The target is a DUF7660 domain-containing protein from Polycladospora coralii.

Target sequence: MKLQEMVTSIQTKADFVAFVEALEDHLETDPKAWKHTSLDDYIEAIGDWVEDMEDTLPQEPTWQIVAKMLLAASQYE

Starting nanobody, numbered sequentially rather than by an antibody scheme: EVQLLESGGGLVQPGGSLRLSCAASGRTISDLSMAWFRQAPGKERELVSEITRGGSINYADSVKGRFTISRDNSKNTLYLQMNSLKPEDTAVYYCNARAAEEFGSTRYWGQGTLVTVSS

The predicted pose of the binder on its target:
Amino acid sequence: MKLQEMVTSIQTKADFVAFVEALEDHLETDPKAWKHTSLDDYIEAIGDWVEDMEDTLPQEPTWQIVAKMLLAASQYE
Amino acid sequence: EVQLLESGGGLVQPGGSLRLSCAASGRTISDLSMAWFRQAPGKERELVSEITRGGSINYADSVKGRFTISRDNSKNTLYLQMNSLKPEDTAVYYCNARAAEEFGSTRYWGQGTLVTVSS
Repeated sequence: MKLQEMVTSIQTKADFVAFVEALEDHLETDPKAWKHTSLDDYIEAIGDWVEDMEDTLPQEPTWQIVAKMLLAASQYE
Repeated sequence: EVQLLESGGGLVQPGGSLRLSCAASGRTISDLSMAWFRQAPGKERELVSEITRGGSINYADSVKGRFTISRDNSKNTLYLQMNSLKPEDTAVYYCNARAAEEFGSTRYWGQGTLVTVSS
């Protein structure tokens, strides 16, 4: 199952934990697919993406939104 | 859907100044993170400066204090003021826009404008 499909299916905390495990596996197996492999750059991308998405994101996070943030940051250069 | 057109490049002597412009169409630049990149012959494209959608500004160490990025939302145009130019600044300069997407980003590139710093 693609990581994006996993994100859109997240409803519970357990769904989120399973997603994070899959995200870690993806970084280990295909690091070249990630735009950021240093922790500093990845953390910065998280904040930048959330800010730039503005009103597209709701005011209150959900487990799905947090997962979306983590996946998007891997590609937000 | 976003088109970027650079202008203002040319030949200039060391110590001189140039102002690059990047006219954007298709989207309002206030909704985008904007940047200048450059590529010298035989080298990889490198970030020169960035202004994020929220207004944060970053510069490469090699240009700090000499280059100034700015934007004019009313003209939908990004600028790079380049002062105290050095031969090492010789490169094709590219305008870049980044749009946030649900699972990442889309980047748009201009065709580039050549800056040559030579006596």

Every structure and outcome here is computed, with each verdict resting on a score for the predicted interface and none on a measurement.

What happens when the nanobody takes on S33A/G54L/A99G/G104A all at once? Its S33 hydrogen bonds to target D52. The other three only graze the target: G54 at E51, A99 at Y76, and G104 at W49, A72, Q75 and Y76. The variant ranks far worse than the starting design, which remains the reference, the best design so far. No reliable binding arrangement emerges. Losing the hydrogen bond or crowding the space beside either glycine could be responsible, but the four changes cannot be separated.

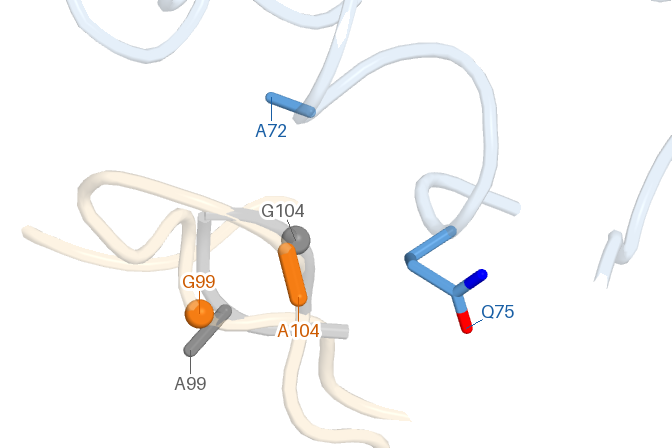
Binder changes G104A and A99G near target A72 and Q75, with old side chains in gray, new ones in orange and target residues in blue. Throughout, dashed lines are the polar contacts of just the one model drawn; the text goes by what most predictions agree on, which may be fewer bonds.

How does S30H fare? Binder S30, in the first binding loop, CDR1, has no consistent contact with the target. The score is essentially unchanged, and serine stays. The histidine finds no steady partner either, which probably explains the tie, although binder R107 stops packing against target E77.

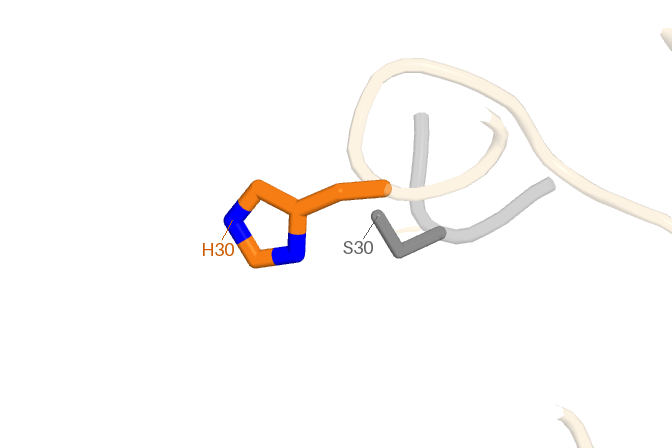
Binder change S30H, with no target residue near enough to draw.

What does R53I do in CDR2? The arginine lies against target D52 and E54, hydrogen bonding to the backbone of the first and forming a salt bridge with the second. Predicted binding is about the same, so the reference stands. Isoleucine gives up both polar interactions but still rests on both residues, suggesting that covering this spot matters more than pairing its charge.

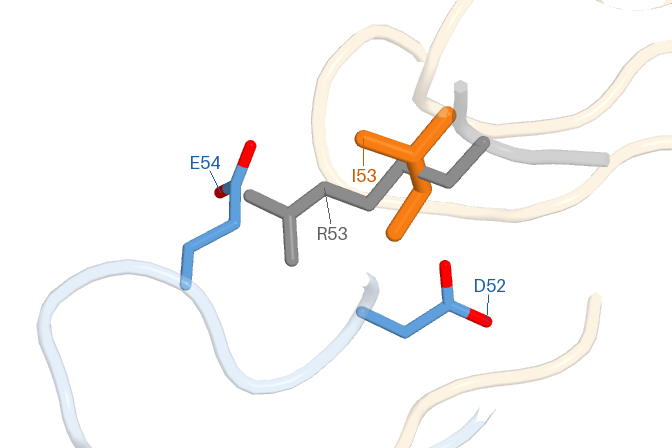
Binder change R53I beside target D52 and E54.

Does D31G make a difference? This CDR1 aspartate has no stable partner on the target. The variant ranks level with the reference and is set aside. Glycine makes no steady contact either, so the side chain seems dispensable in this version of the loop.

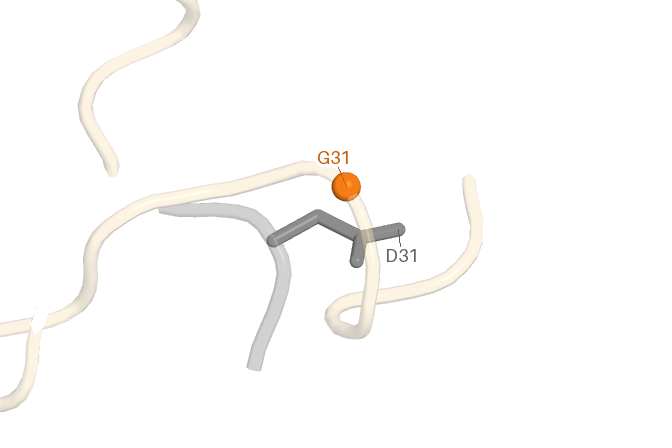
Binder change D31G, with no target residue within drawing range.

What about E102Y, in CDR3? Binder E102 packs against target K68 and forms a salt bridge with it. The tyrosine version is predicted to bind far worse and is dropped. It yields no trustworthy model of the complex. A bulky, neutral ring cannot replace the charge pairing with lysine and may not fit, so the glutamate looks like an anchor.

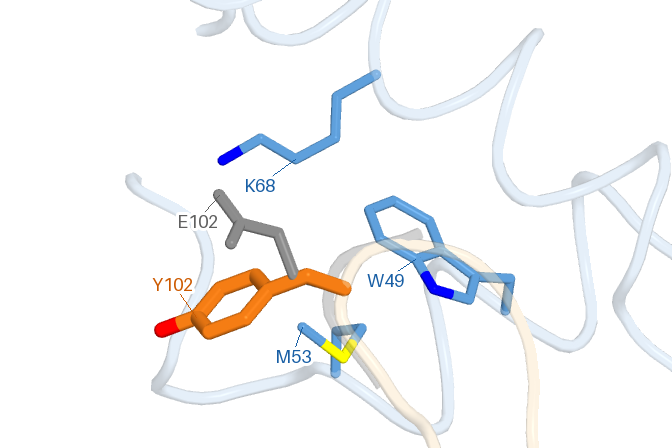
Binder change E102Y near target W49, M53 and K68.

How does the combination S30H/T52K/N58K/S105G compare? Binder S30, T52 and N58 have no lasting target contacts, while S105 hydrogen bonds to the backbone of target Q75 and leans on Y76. The set is superior by the score, and all four changes enter the reference.

In CDR2, K52 now forms a salt bridge with target D48, and K58 with target E44. H30 still has no partner, and G105 only skims target Q75 and Y76. Meanwhile, binder R98 gains a salt bridge with target D48, and the backbone of binder G104 hydrogen bonds to target W49. Lysines plausibly suit this acidic surface, and glycine may let CDR3 settle differently, but no single change can claim the gain.

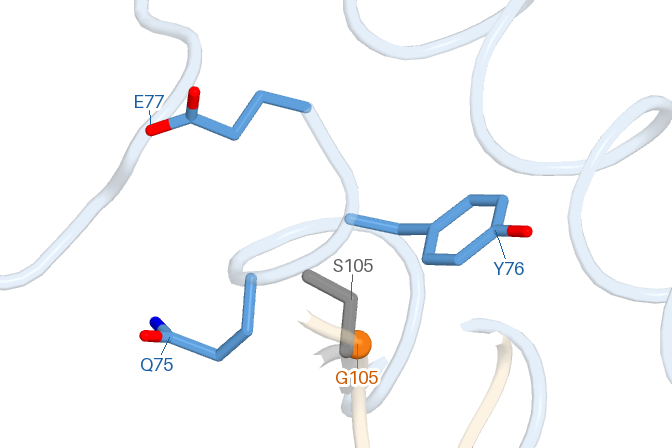
Binder change S105G beside target Q75, Y76 and E77.

What does D31L do to this updated design? Binder D31 still lacks a regular contact with the target. The ranking hardly moves, and the change is not kept. Leucine also stays clear of the target. Binder K52 adds a salt bridge with target E44 and packs on D48, but these extra contacts bring no evident benefit.

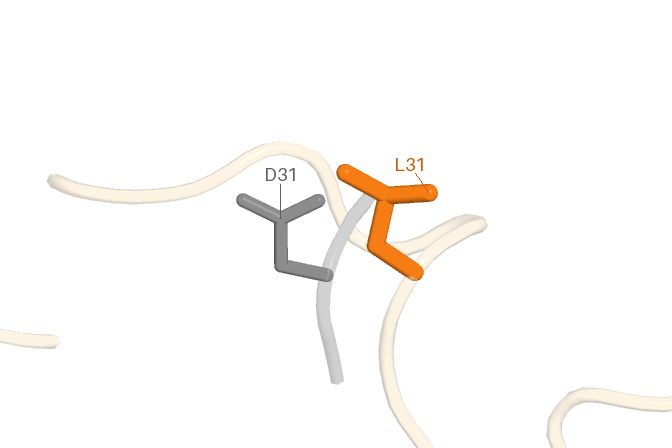
Binder change D31L, with no target residue close enough to show.

And L32G, one position along? This CDR1 leucine has no steady hold on the target. The change is predicted to improve binding and is carried forward.

G32 only brushes target D52. Elsewhere, binder K52 gains the salt bridge with target E44 and the packing on D48, binder R53 loses its hydrogen bond to the backbone of target D52, and binder E50 comes close to the like charge of target E44. Since the same K52 contacts accompany a tie in the previous round, they hardly explain the result. Removing bulk or freeing the loop's backbone may be what helps.

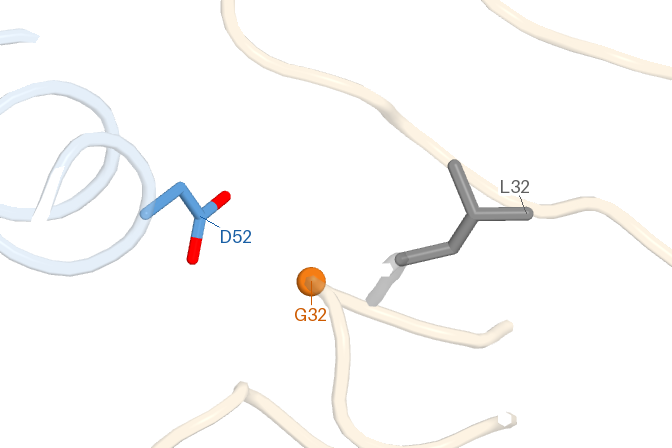
Binder change L32G near target D52.

What follows from R98Y, at the base of CDR3? The arginine forms a salt bridge with target D48, packs against D48 and Y76, and hydrogen bonds to the backbone of E77. The variant is far inferior by the score, so R98 stays. Tyrosine keeps the hydrogen bond and lies against target Y76 and E77, but loses D48. Binder R53 and R107 gain salt bridges with target D52 and E77 respectively, without rescuing it. A positive charge at this spot on the acidic surface seems hard to replace.

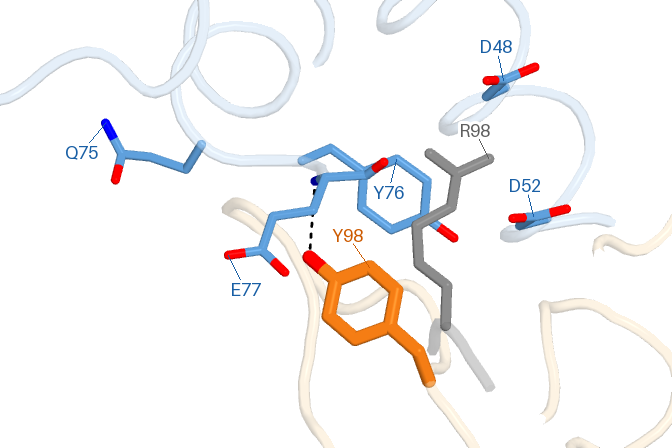
Binder change R98Y among target D48, D52, Q75, Y76 and E77.

What is the effect of A99K? Binder A99 makes only glancing contact with target Y76. The two designs rank about equally, and alanine is retained. Lysine meets Y76 just as lightly, though the backbone of binder A100 gains a hydrogen bond to it. The long side chain probably points away from the interface.

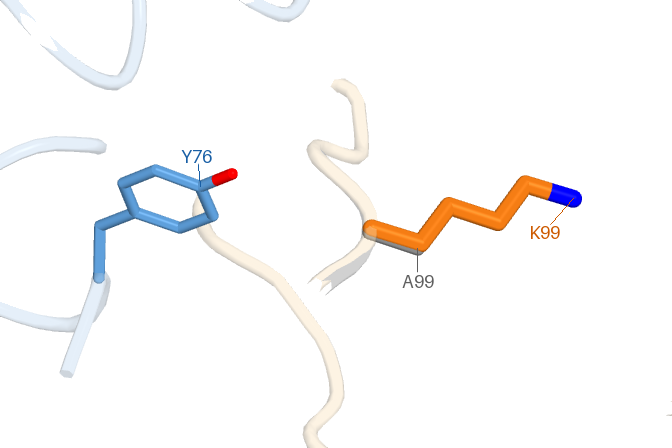
Binder change A99K near target Y76.

How does A100V compare? This CDR3 alanine nestles against target D52, M53 and Y76. Predicted binding holds steady, leaving the reference as it is. Valine keeps those neighbors and also reaches target W49. Binder R98 and G105 gain hydrogen bonds to the target backbone at Y76 and Q75 respectively, while binder G104 loses its bond to W49. The gains and the loss may simply cancel.

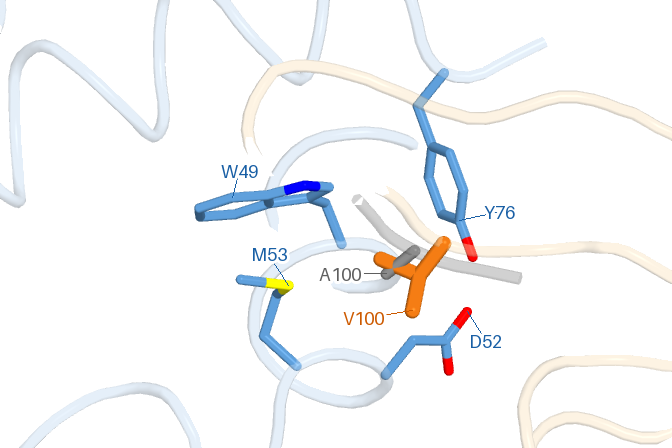
Binder change A100V among target W49, D52, M53 and Y76.

What about A100I at the same site? It replaces the same alanine against target D52, M53 and Y76. This variant ranks worse and is not adopted. Isoleucine touches the same residues as valine, but CDR2 rearranges: binder K52 loses its salt bridge with target E44 and its packing on D48, and leans on E51 instead. The site apparently accommodates alanine or valine, while one more carbon may push the binder out of position.

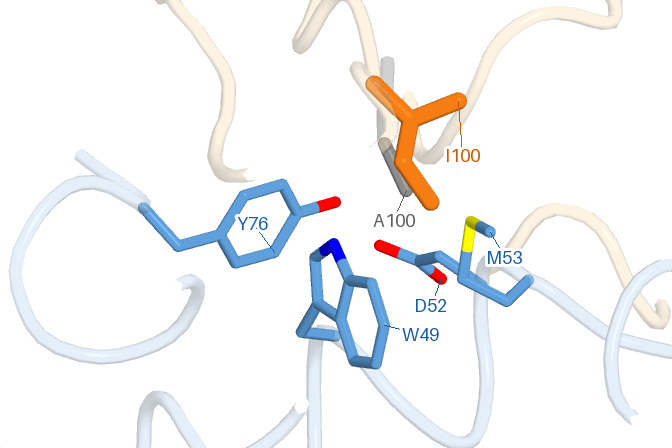
Binder change A100I among target W49, D52, M53 and Y76.

Where does A99P land? The alanine it replaces just skims target Y76. The change is predicted to impair binding severely and is discarded. Proline contacts Y76 no differently, but CDR2 shifts again, with binder K52 losing its salt bridge to target E44. Because lysine is tolerated here, size is an unlikely cause. Proline restricts the backbone and lacks an amide hydrogen, which may distort the base of CDR3.

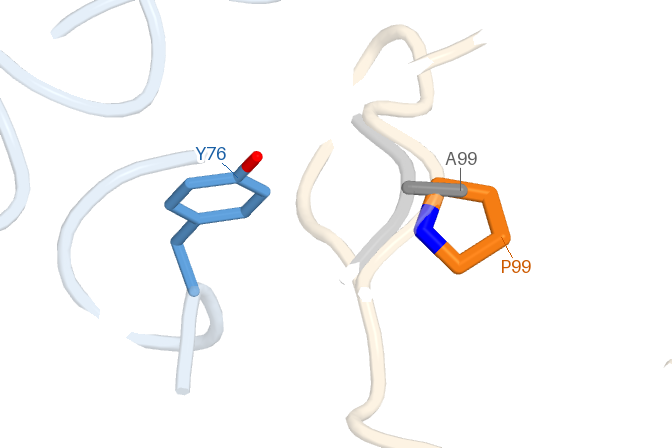
Binder change A99P near target Y76.

What does D31L do now that position 32 is glycine? In this reference, binder D31 lightly touches target D52. The variant is predicted to bind better and becomes the reference.

Leucine itself has no steady target contact. Its neighbor H30, however, now hydrogen bonds to target T56 and the backbone of D52, and packs against M53. Binder E50 also no longer sits close to target E44. Removing a negative charge near target D52 may let the loop bring its histidine in. The same change is neutral with L32 present, so the benefit appears to depend on G32.

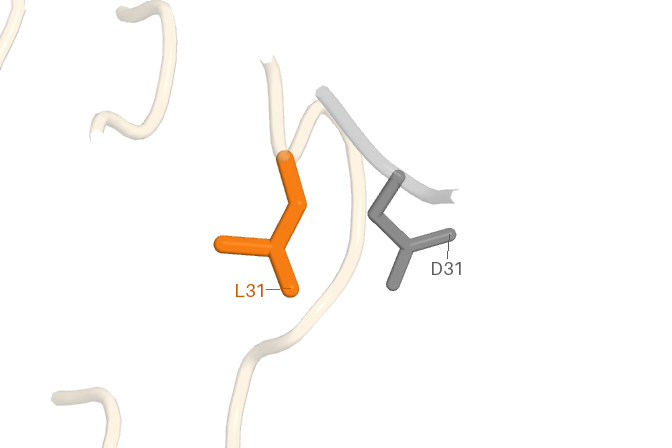
Binder change D31L, with no target residue near enough to appear.

How does G32S/R53Q/R98E/F103L turn out? Binder G32 grazes target D52 and Y76, and R53 covers D52 and E54, forming a salt bridge with the latter. Binder R98 pairs with target D48 and contacts Y76 and E77, while F103 rests on target Q4, V7, K68 and L71. The combination ranks far worse and is not kept. The prediction cannot place it on the target with any confidence. Reversing the charge at 98 is a likely contributor, given R98Y, and leucine may fill the phenylalanine's site poorly, but neither change is tested alone.

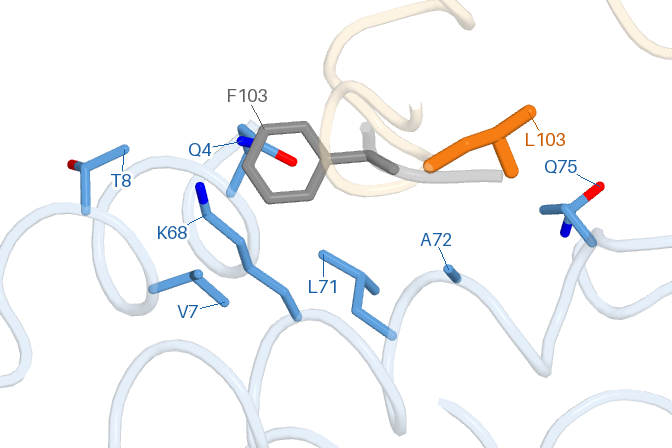
Binder change F103L among target Q4, V7, T8, K68, L71, A72 and Q75.

What comes of K52R/R53K/G104D/G105D? Binder K52 forms salt bridges with target E44 and D48, and R53 with E54. The backbone of binder G104 hydrogen bonds to target W49, and G105 brushes Q75 and Y76. By the score, this variant is far inferior, and the reference is unchanged.

The nanobody shifts on the target. R52 pairs with target D48 and D52, and K53 with target D55, but neither aspartate finds a steady contact, and binder H30 loses its hold on target D52, M53 and T56. Two negative charges in place of flexible glycines may suit this acidic surface badly, though the CDR2 changes could share the blame.

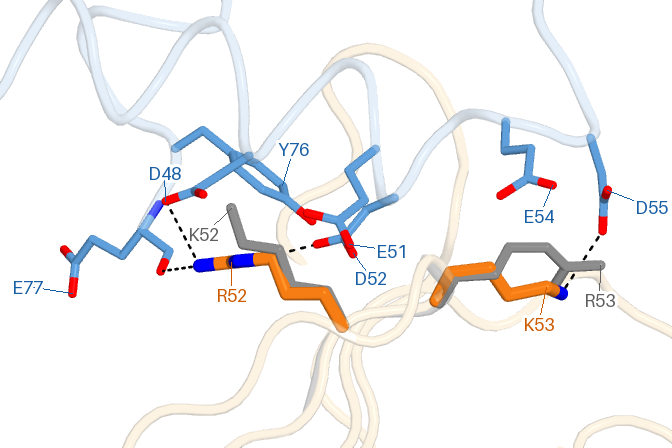
Binder changes K52R and R53K, with the reference superimposed, near target D48, E51, D52, E54, D55, Y76 and E77.

The best design overall carries S30H/D31L/L32G/T52K/N58K/S105G. It ranks far better than the start, and its predicted interface is moderately confident.

Final sequence: EVQLLESGGGLVQPGGSLRLSCAASGRTIHLGSMAWFRQAPGKERELVSEIKRGGSIKYADSVKGRFTISRDNSKNTLYLQMNSLKPEDTAVYYCNARAAEEFGGTRYWGQGTLVTVSS

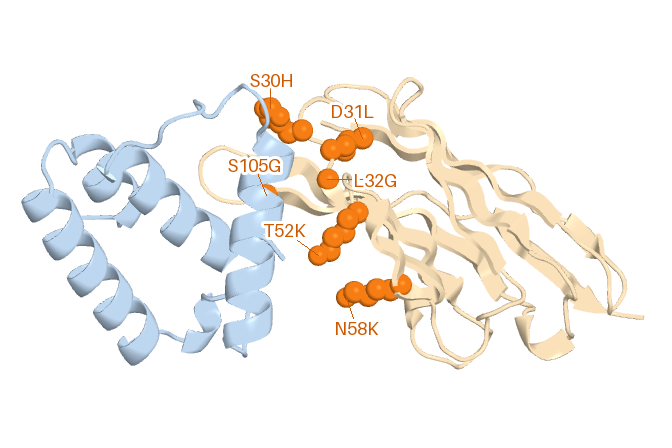
The final complex, with the target in pale blue, the binder in pale orange and side chains that differ from the start as orange spheres.

Against this target, the predictions favor positive charge facing its E44 and D48, supplied by binder K52 and R98, and a negative charge at binder 102 facing its K68. Binder R53 covers target D52 and E54, though isoleucine does about as well in the starting design. The role of binder K58 is uncertain, as its salt bridge does not persist in the final model.

In CDR3, the favored designs keep a small side chain at 100 against target M53 and Y76, phenylalanine at 103 on the patch around target V7 and L71, and glycines at 104 and 105. The backbones of binder E101 and G104 hydrogen bond to target W49. In CDR1, glycine at 32 with leucine at 31 appears to let H30 reach target D52, M53 and T56.

The predictions disfavor tyrosine at binder 98 or 102, proline at 99 and isoleucine at 100. Acidic residues at 98, 104 and 105 are also suspect, though they appear only alongside other changes.